User: The target is PaREP6, from Thermoproteota, possibly just one domain of it: MEEVVEAFEEGRRVRREWADWEFINSLPPKLRAALKYYVETGDIYVASRIAGLSVDEFNELRIRARVPSVT

The starting binder is a nanobody, numbered sequentially along its chain: EVQLVESGGGVVQPGGSLRLSCVASRIDDEIWMIAWYRQTPGNQRDWLATIFSNGVTEYADSVKGRFTVSRDNAKNTVYLQMNSLRPEDTALYYCRDLTTGYWGQGTLVTVSS

A model of the two together, with the target as the first chain:
């Protein structure tokens, strides 16, 4: 139980650290919110729905934002 | 690398219309997202509208109902149709490829009474 929480928190820390925040903060509001959600949760399915994008389209945006796919 | 060129800016009277164009040197037909922004002196660029590769569009509340974004795939061109223009719409207008983050050079719109 503690090990799962530590892994989740480590994934979030890595995503926060690597993310290109200047790019993310300059995006249209819906896309910005979706990437921020992904940074906090690692949940690509929900993040892509927030963005109104397919998973593939969201992945292109995530890569440009330099957010790693660590969960 | 994507190069973007905006055009169609000019001087119009309040209530008038303009159509801006954004010509891309290359757009990936499978995945692309083009957005329009505008900037007044001393301020950040404000998002106005987005068009996605599947044709879905989104608009900022400030321009909804007055501005329409569209695309001509054969010409690799995205348009911003601006109607019912107001003096507060005076700005430098930019298009941006959201998948690469690249900006165009901008085209000036002046709405003057």
């Amino acid at each position: 139980m503690e090990e799962v929480v530590e892994a989740f928190e480590e994934g979030r820390r890595v995503r926060r650290e690597w993310a290109d925040w200047e790019f993310i903060n300059s995006l249209p509001p819906k896309l910005r919110a979706a990437l921020k959600y992904y940074v906090e949760t690692g949940d690509i399915y929900v993040a892509s729905r927030i963005a109104g994008l397919s998973v593939d389209e969201f992945n292109e945006l995530r890569i440009r934002a330099r957010v790693p796919s660590v969960t | 690398e994507v190069q973007l060129v905006e055009s169609g800016g000019g001087v119009v009277q309040p209530g008038g219309s303009l159509r801006l164009s954004c010509v891309a040197s290359r757009i990936d037909d499978e995945i692309w997202m083009i957005a329009w922004y505008r900037q007044t002196p001393g301020n950040q660029r404000d998002w106005l509208a987005t068009i996605f590769s599947n044709g879905v569009t989104e608009y900022a509340d400030s321009v909804k109902g007055r501005f329409t974004v569209s695309r001509d795939n054969a010409k690799n061109t995205v348009y911003l149709q601006m109607n019912s223009l107001r003096p507060e719409d005076t700005a430098l207008y930019y298009c941006r490829d959201l998948t690469t983050g690249y900006w165009g050079q901008g085209t000036l719109v002046t709405v003057s009474s």

Where do they meet?

Expert: The site is mostly helical. One stretch of the target offers F23, S26, K30 and a nonpolar run of L27, P28, P29 and L31. Another offers L53 and L61 alongside acidic D56, E57 and E60 and basic R64. The nanobody uses all three CDR loops, plus framework Y37, which hydrogen-bonds to the backbone of target S26, and W47, which rests on target P28 and P29. Structures and binding changes alike are computed, not measured. Each step mutates the incumbent, the best binder so far.

User: Binder I31 in CDR1 lies against target D56, E57 and E60. In CDR3, L98 touches target P28, and T100's backbone hydrogen-bonds to target R64. Is I31->L/L98->V/T100->R a weaker or stronger partner?

Expert: Weaker, the prediction suggests. No reliable pose emerges, so the new contacts are unknown, and no single mutation can be blamed.

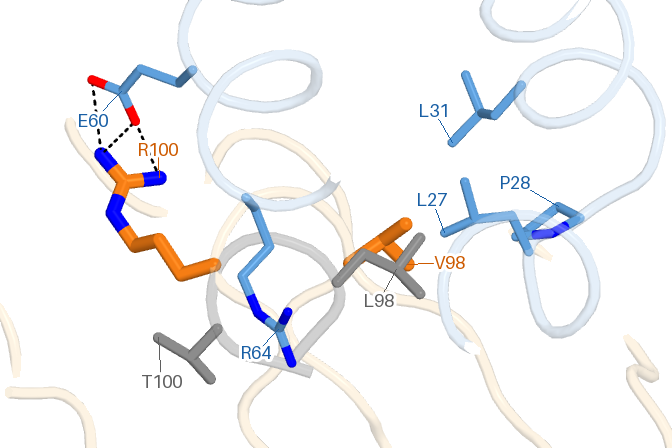
L98->V/T100->R near target P28, E60 and R64, with old side chains gray, new ones orange and target residues blue. In every panel, a dashed line is a polar contact in that particular model; the discussion ignores those that don't recur across predictions.

User: Tell me if T100->D alone, at that backbone link to target R64, compromises binding.

Expert: Yes, predicted binding is compromised, and the pose is uncertain. Aspartate might pair with an arginine, but target E60 is also nearby and could repel it.

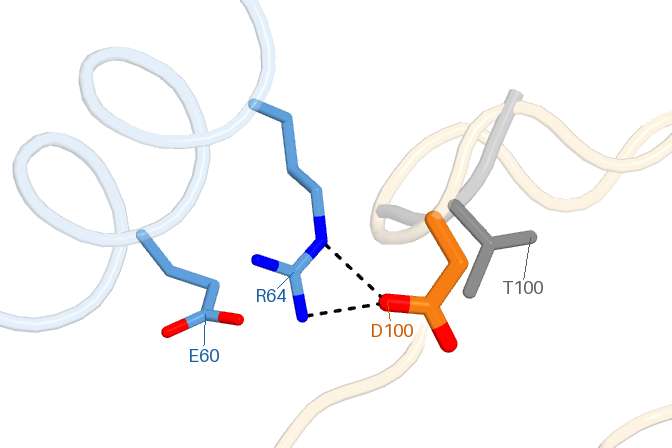
T100->D with target E60 and R64.

User: Is complex formation favoured or disfavoured by I31->F, where isoleucine meets target D56, E57 and E60?

Expert: Disfavoured in the model, with no dependable pose. A rigid aromatic ring may fit this acidic surface less well than compact, branched isoleucine.

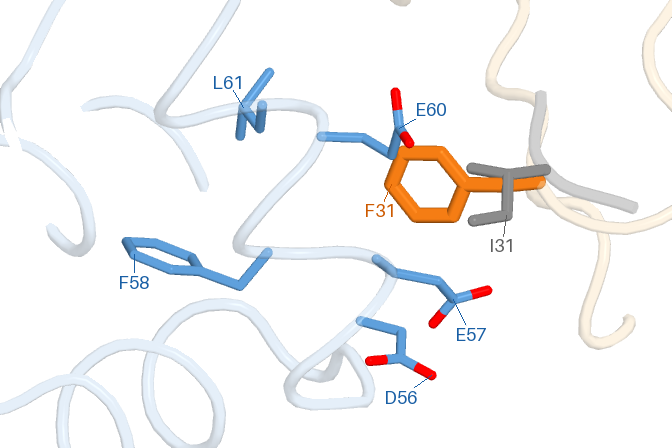
I31->F overlaid on the incumbent's pose, near target D56, E57 and E60.

User: In CDR2, F52 touches target L53 and E58 forms a salt bridge with target K30. In CDR3, R96 hydrogen-bonds to target S26, including its backbone. Is F52->Y/E58->S/R96->N weaker or stronger?

Expert: Weaker, by prediction, and the binder cannot be placed with confidence. Serine has no charge for the bridge and asparagine lacks arginine's reach, though this step cannot separate the mutations.

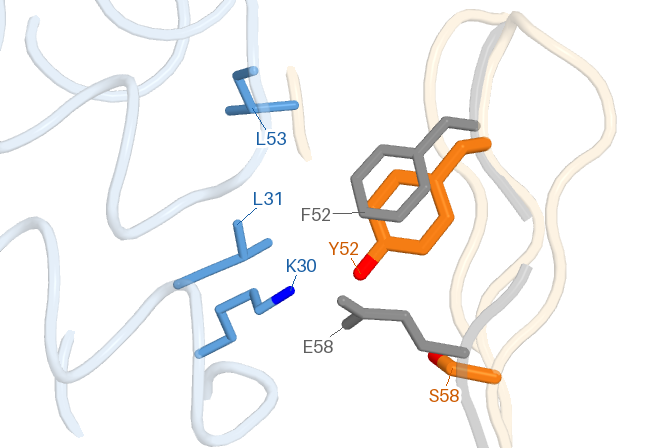
F52->Y/E58->S with target K30, L31 and L53.

User: In CDR3, L98 sits on target P28, T99 grazes target R64, and G101 skims target F23 and R64. Tell me if L98->R/T99->N/G101->P compromises binding.

Expert: It is expected to, and no convincing pose appears. A charge beside a nonpolar patch could be costly, as could proline's restriction of the loop, but neither is isolated.

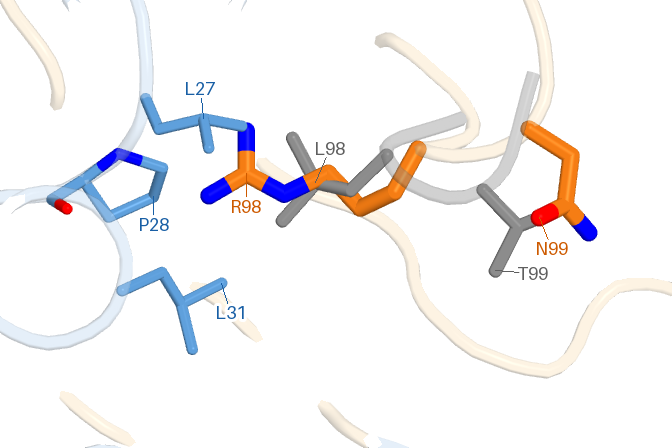
L98->R/T99->N overlaid on the incumbent's pose, near target L27, P28 and L31.

User: Is the complex favoured or disfavoured by E58->V, replacing the glutamate paired with target K30?

Expert: Disfavoured, the model says, without a settled pose. Valine cannot form a salt bridge. Like the earlier serine, it removes the negative charge, which suggests that the pairing matters.

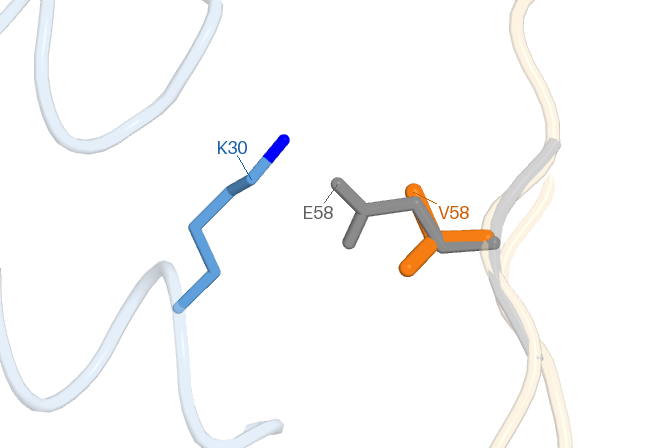
E58->V overlaid on the incumbent's pose, beside target K30.

User: Is I31->R, at the contact with target D56, E57 and E60, a weaker or stronger partner?

Expert: Weaker, it appears from the model, and its placement is unresolved. Opposite charge is evidently not enough. Together with the phenylalanine result, this hints that isoleucine's shape matters here.

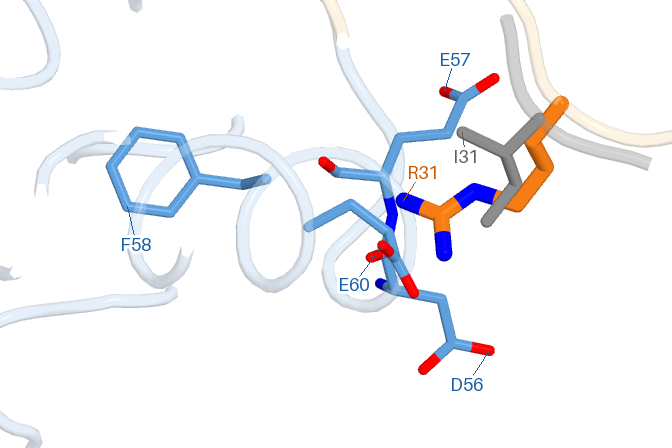
I31->R overlaid on the incumbent's pose, near target D56, E57 and E60.

User: Binder T99 only brushes target R64. Tell me if T99->A compromises binding.

Expert: Yes, predicted binding suffers, with no trustworthy pose. So faint a contact hardly explains that, though alanine may leave space unfilled or alter the loop's shape.

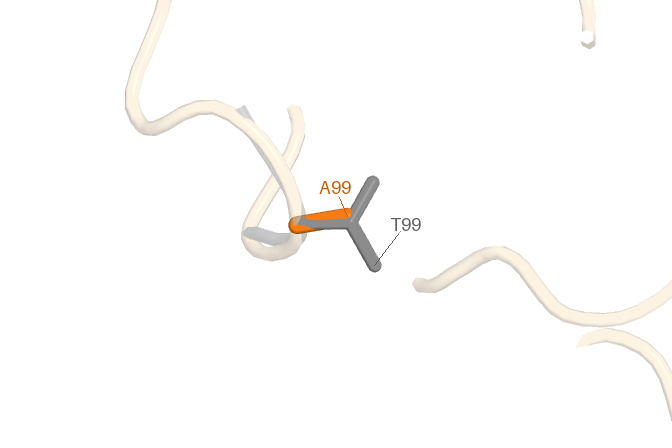
T99->A overlaid on the incumbent's pose, with no target residue close enough to draw.

User: Is complex formation favoured or disfavoured by T99->L, at that same light contact with target R64?

Expert: Favoured, by prediction, and T99->L joins the incumbent. L99 settles against target E60 and L61, while binder F52 gains a contact with target L31. Leucine probably reaches nonpolar surface, on L61 and the carbon stem of E60, that threonine and alanine are too short to cover.

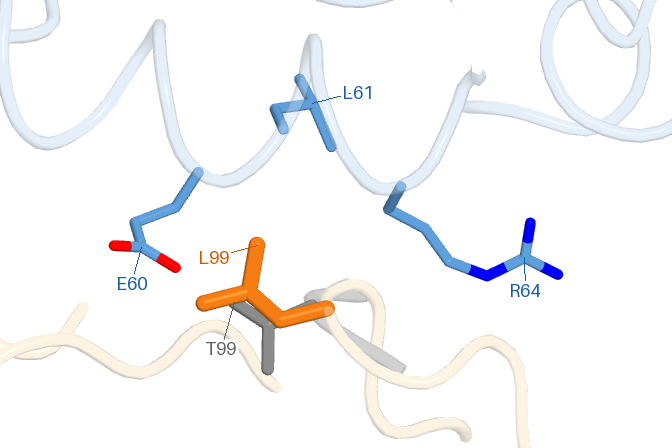
T99->L with target E60, L61 and R64.

User: N54 in CDR2 is just within reach of target E57. Is N54->Y weaker or stronger?

Expert: Much weaker in the model, with no credible pose. The marginal contact doesn't account for a loss this large. The ring may crowd the interface, or the loop may need asparagine to make its turn.

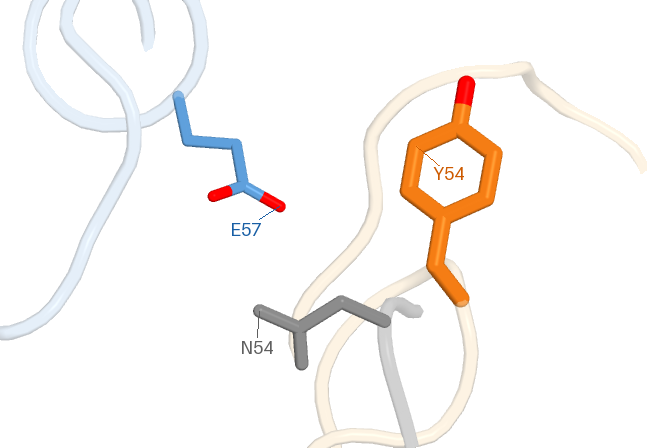
N54->Y beside target E57.

User: Binder F52 now touches target L31 and L53, L98 rests on target P28, and G101 skims target F23 and R64. Tell me if F52->Y/L98->I/G101->N compromises binding.

Expert: It doesn't; it strengthens predicted binding, and all three are carried forward. Y52 keeps both leucine contacts, I98 touches target L27 as well as P28, and N101 lies against target F23 and R64. Meanwhile binder I31 loses target D56 and E60, and binder M33 loses target E57. Fuller packing by CDR3 may outweigh those losses, but the credit belongs to the set. Tyrosine also appeared in an earlier losing combination, which shows how little a group reveals about one member.

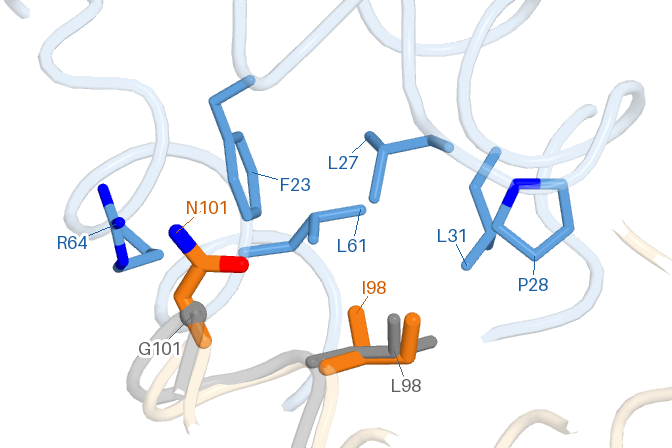
L98->I/G101->N with target F23, L27, P28 and R64.

User: Binder I98 covers target L27 and P28. Is the complex favoured or disfavoured by I98->S?

Expert: Strongly disfavoured in the prediction, which finds no firm pose. Small, polar serine probably leaves that greasy patch uncovered. This fits the earlier combinations with smaller valine or charged arginine here.

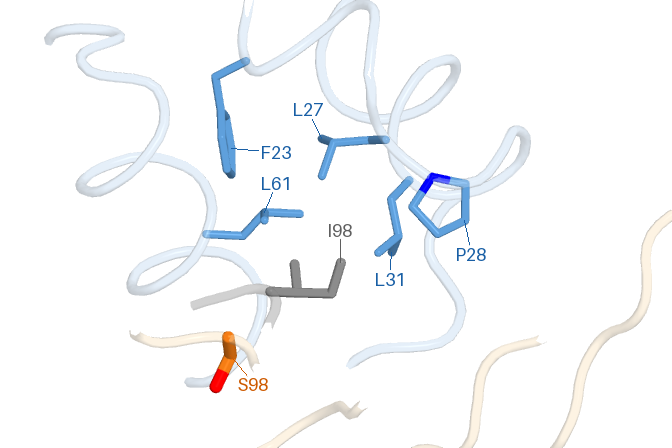
I98->S overlaid on the incumbent's pose, near target L27, P28 and L31.

User: Binder R96 hydrogen-bonds to target S26 and its backbone. Is R96->L a weaker or stronger partner?

Expert: Far weaker, as modelled, and the pose is in doubt. Leucine's side chain cannot donate hydrogen bonds, so a polar anchor is probably lost. The earlier asparagine can donate them, but may be too short.

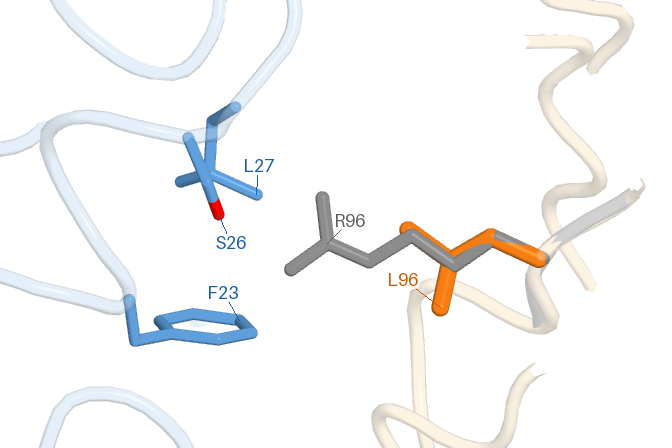
R96->L overlaid on the incumbent's pose, near target F23, S26 and L27.

User: S53 in CDR2 grazes target E57, L99 lies on target E60 and L61, and N101 on target F23 and R64. Tell me if S53->R/L99->T/N101->Q compromises binding.

Expert: Yes, predicted binding is badly compromised. Yet R53 forms a salt bridge with target E57, T99's backbone bonds to target R64, and Q101 hydrogen-bonds to target D20 while still touching F23. Binder I98 trades target L27 for L31. Undoing the helpful leucine at 99 is a plausible cause, though not isolated here. New polar bonds need not repay lost packing.

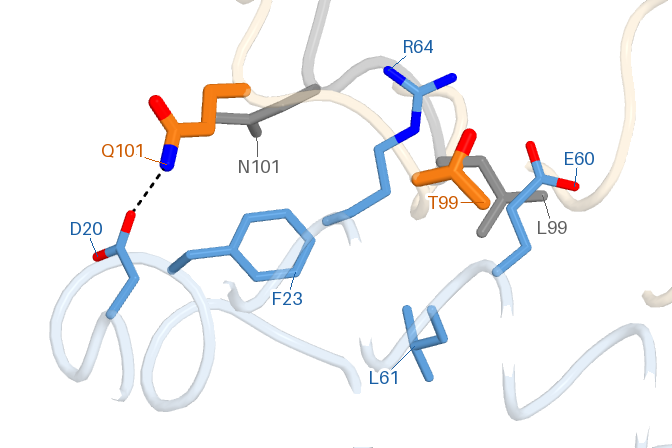
L99->T/N101->Q with target D20, F23, E60, L61 and R64.

User: T50 in CDR2 lightly touches target P28. Is complex formation favoured or disfavoured by T50->K?

Expert: Heavily disfavoured by the model, with no reliable placement. A long, charged lysine may have neither room nor a partner beside target P28 and L31.

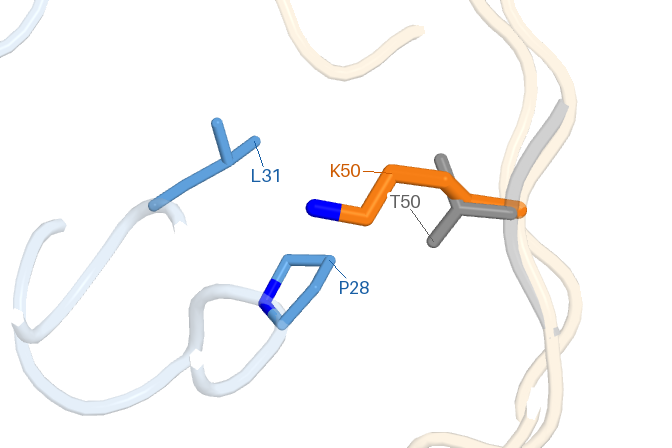
T50->K overlaid on the incumbent's pose, near target P28 and L31.

User: In the incumbent, T100 now only grazes target R64. Is T100->K weaker or stronger?

Expert: Stronger, the prediction indicates, so it enters the incumbent. K100 itself makes just a glancing contact with target R64. Binder L99 gains a backbone hydrogen bond to that arginine, and binder I98 loses target L27. The benefit may come from a shift in the loop, or from attraction to the nearby acidic residues, which would fit aspartate's loss. Arginine here lost only alongside other mutations, so it doesn't settle the matter.

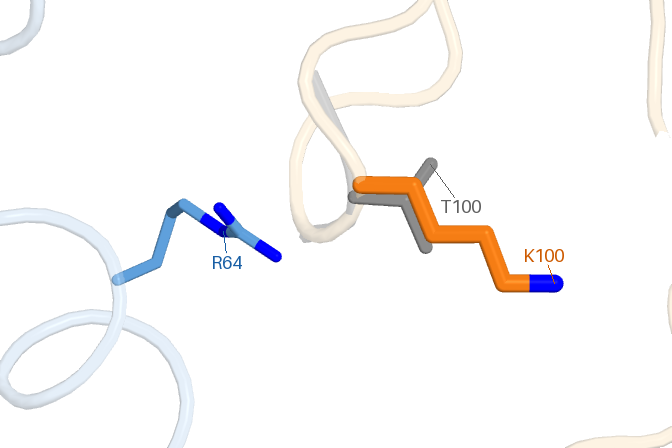
T100->K beside target R64.

User: M33 in CDR1 rests against target L53. Tell me if M33->V compromises binding.

Expert: Yes, severely in the prediction, and no clear pose remains. Valine is nonpolar too, but it is short and branched, and probably cannot reach target L53 as flexible methionine does.

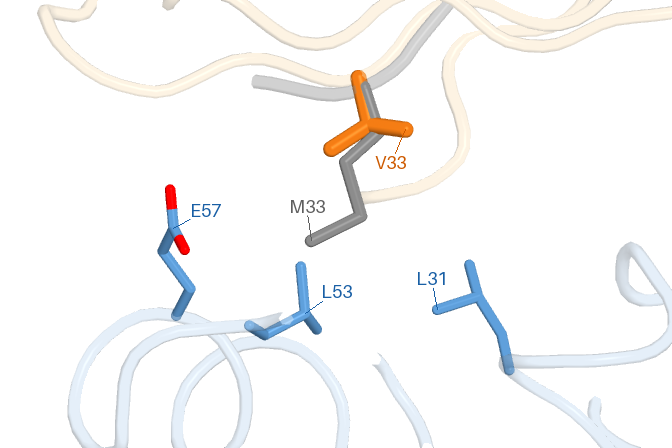
M33->V overlaid on the incumbent's pose, near target L31, L53 and E57.

User: Which design is best overall?

Expert: The incumbent carrying F52->Y/L98->I/T99->L/T100->K/G101->N. It is predicted to bind far better than the start, with a confidently modelled interface.

Its sequence is: EVQLVESGGGVVQPGGSLRLSCVASRIDDEIWMIAWYRQTPGNQRDWLATIYSNGVTEYADSVKGRFTVSRDNAKNTVYLQMNSLRPEDTALYYCRDILKNYWGQGTLVTVSS

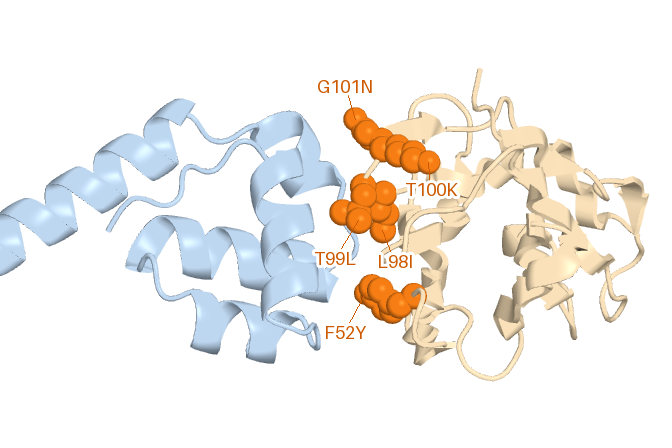
The whole final complex, with the target pale blue, the binder pale orange and the side chains that differ from the start as orange spheres.

User: What does this target want from a binder?

Expert: The predictions favour well-fitted nonpolar packing held by a few polar anchors. For packing, they favour isoleucine at binder 98 on target P28, leucine at 99 on target E60 and L61, methionine at 33 on target L53, and isoleucine at 31 on target E57. An aromatic ring at binder 52 covers target L31 and L53. For anchors, they favour arginine at binder 96 for target S26 and glutamate at 58 for target K30, while the backbone of binder 99 holds target R64.

Lysine is preferred at binder 100, although it makes little direct contact. N101, on target F23, is supported only as part of a combination, as is tyrosine over phenylalanine at 52. Framework Y37 and W47 keep their contacts with target S26, P28 and P29, but go untested.

The predictions argue against shrinking binder 33, 98 or 99, removing either anchor, or putting aspartate at 100. They also disfavour phenylalanine or arginine at binder 31, lysine at 50 and tyrosine at 54. A light contact does not always mean spare room, and a nearby opposite charge does not by itself make a mutation useful.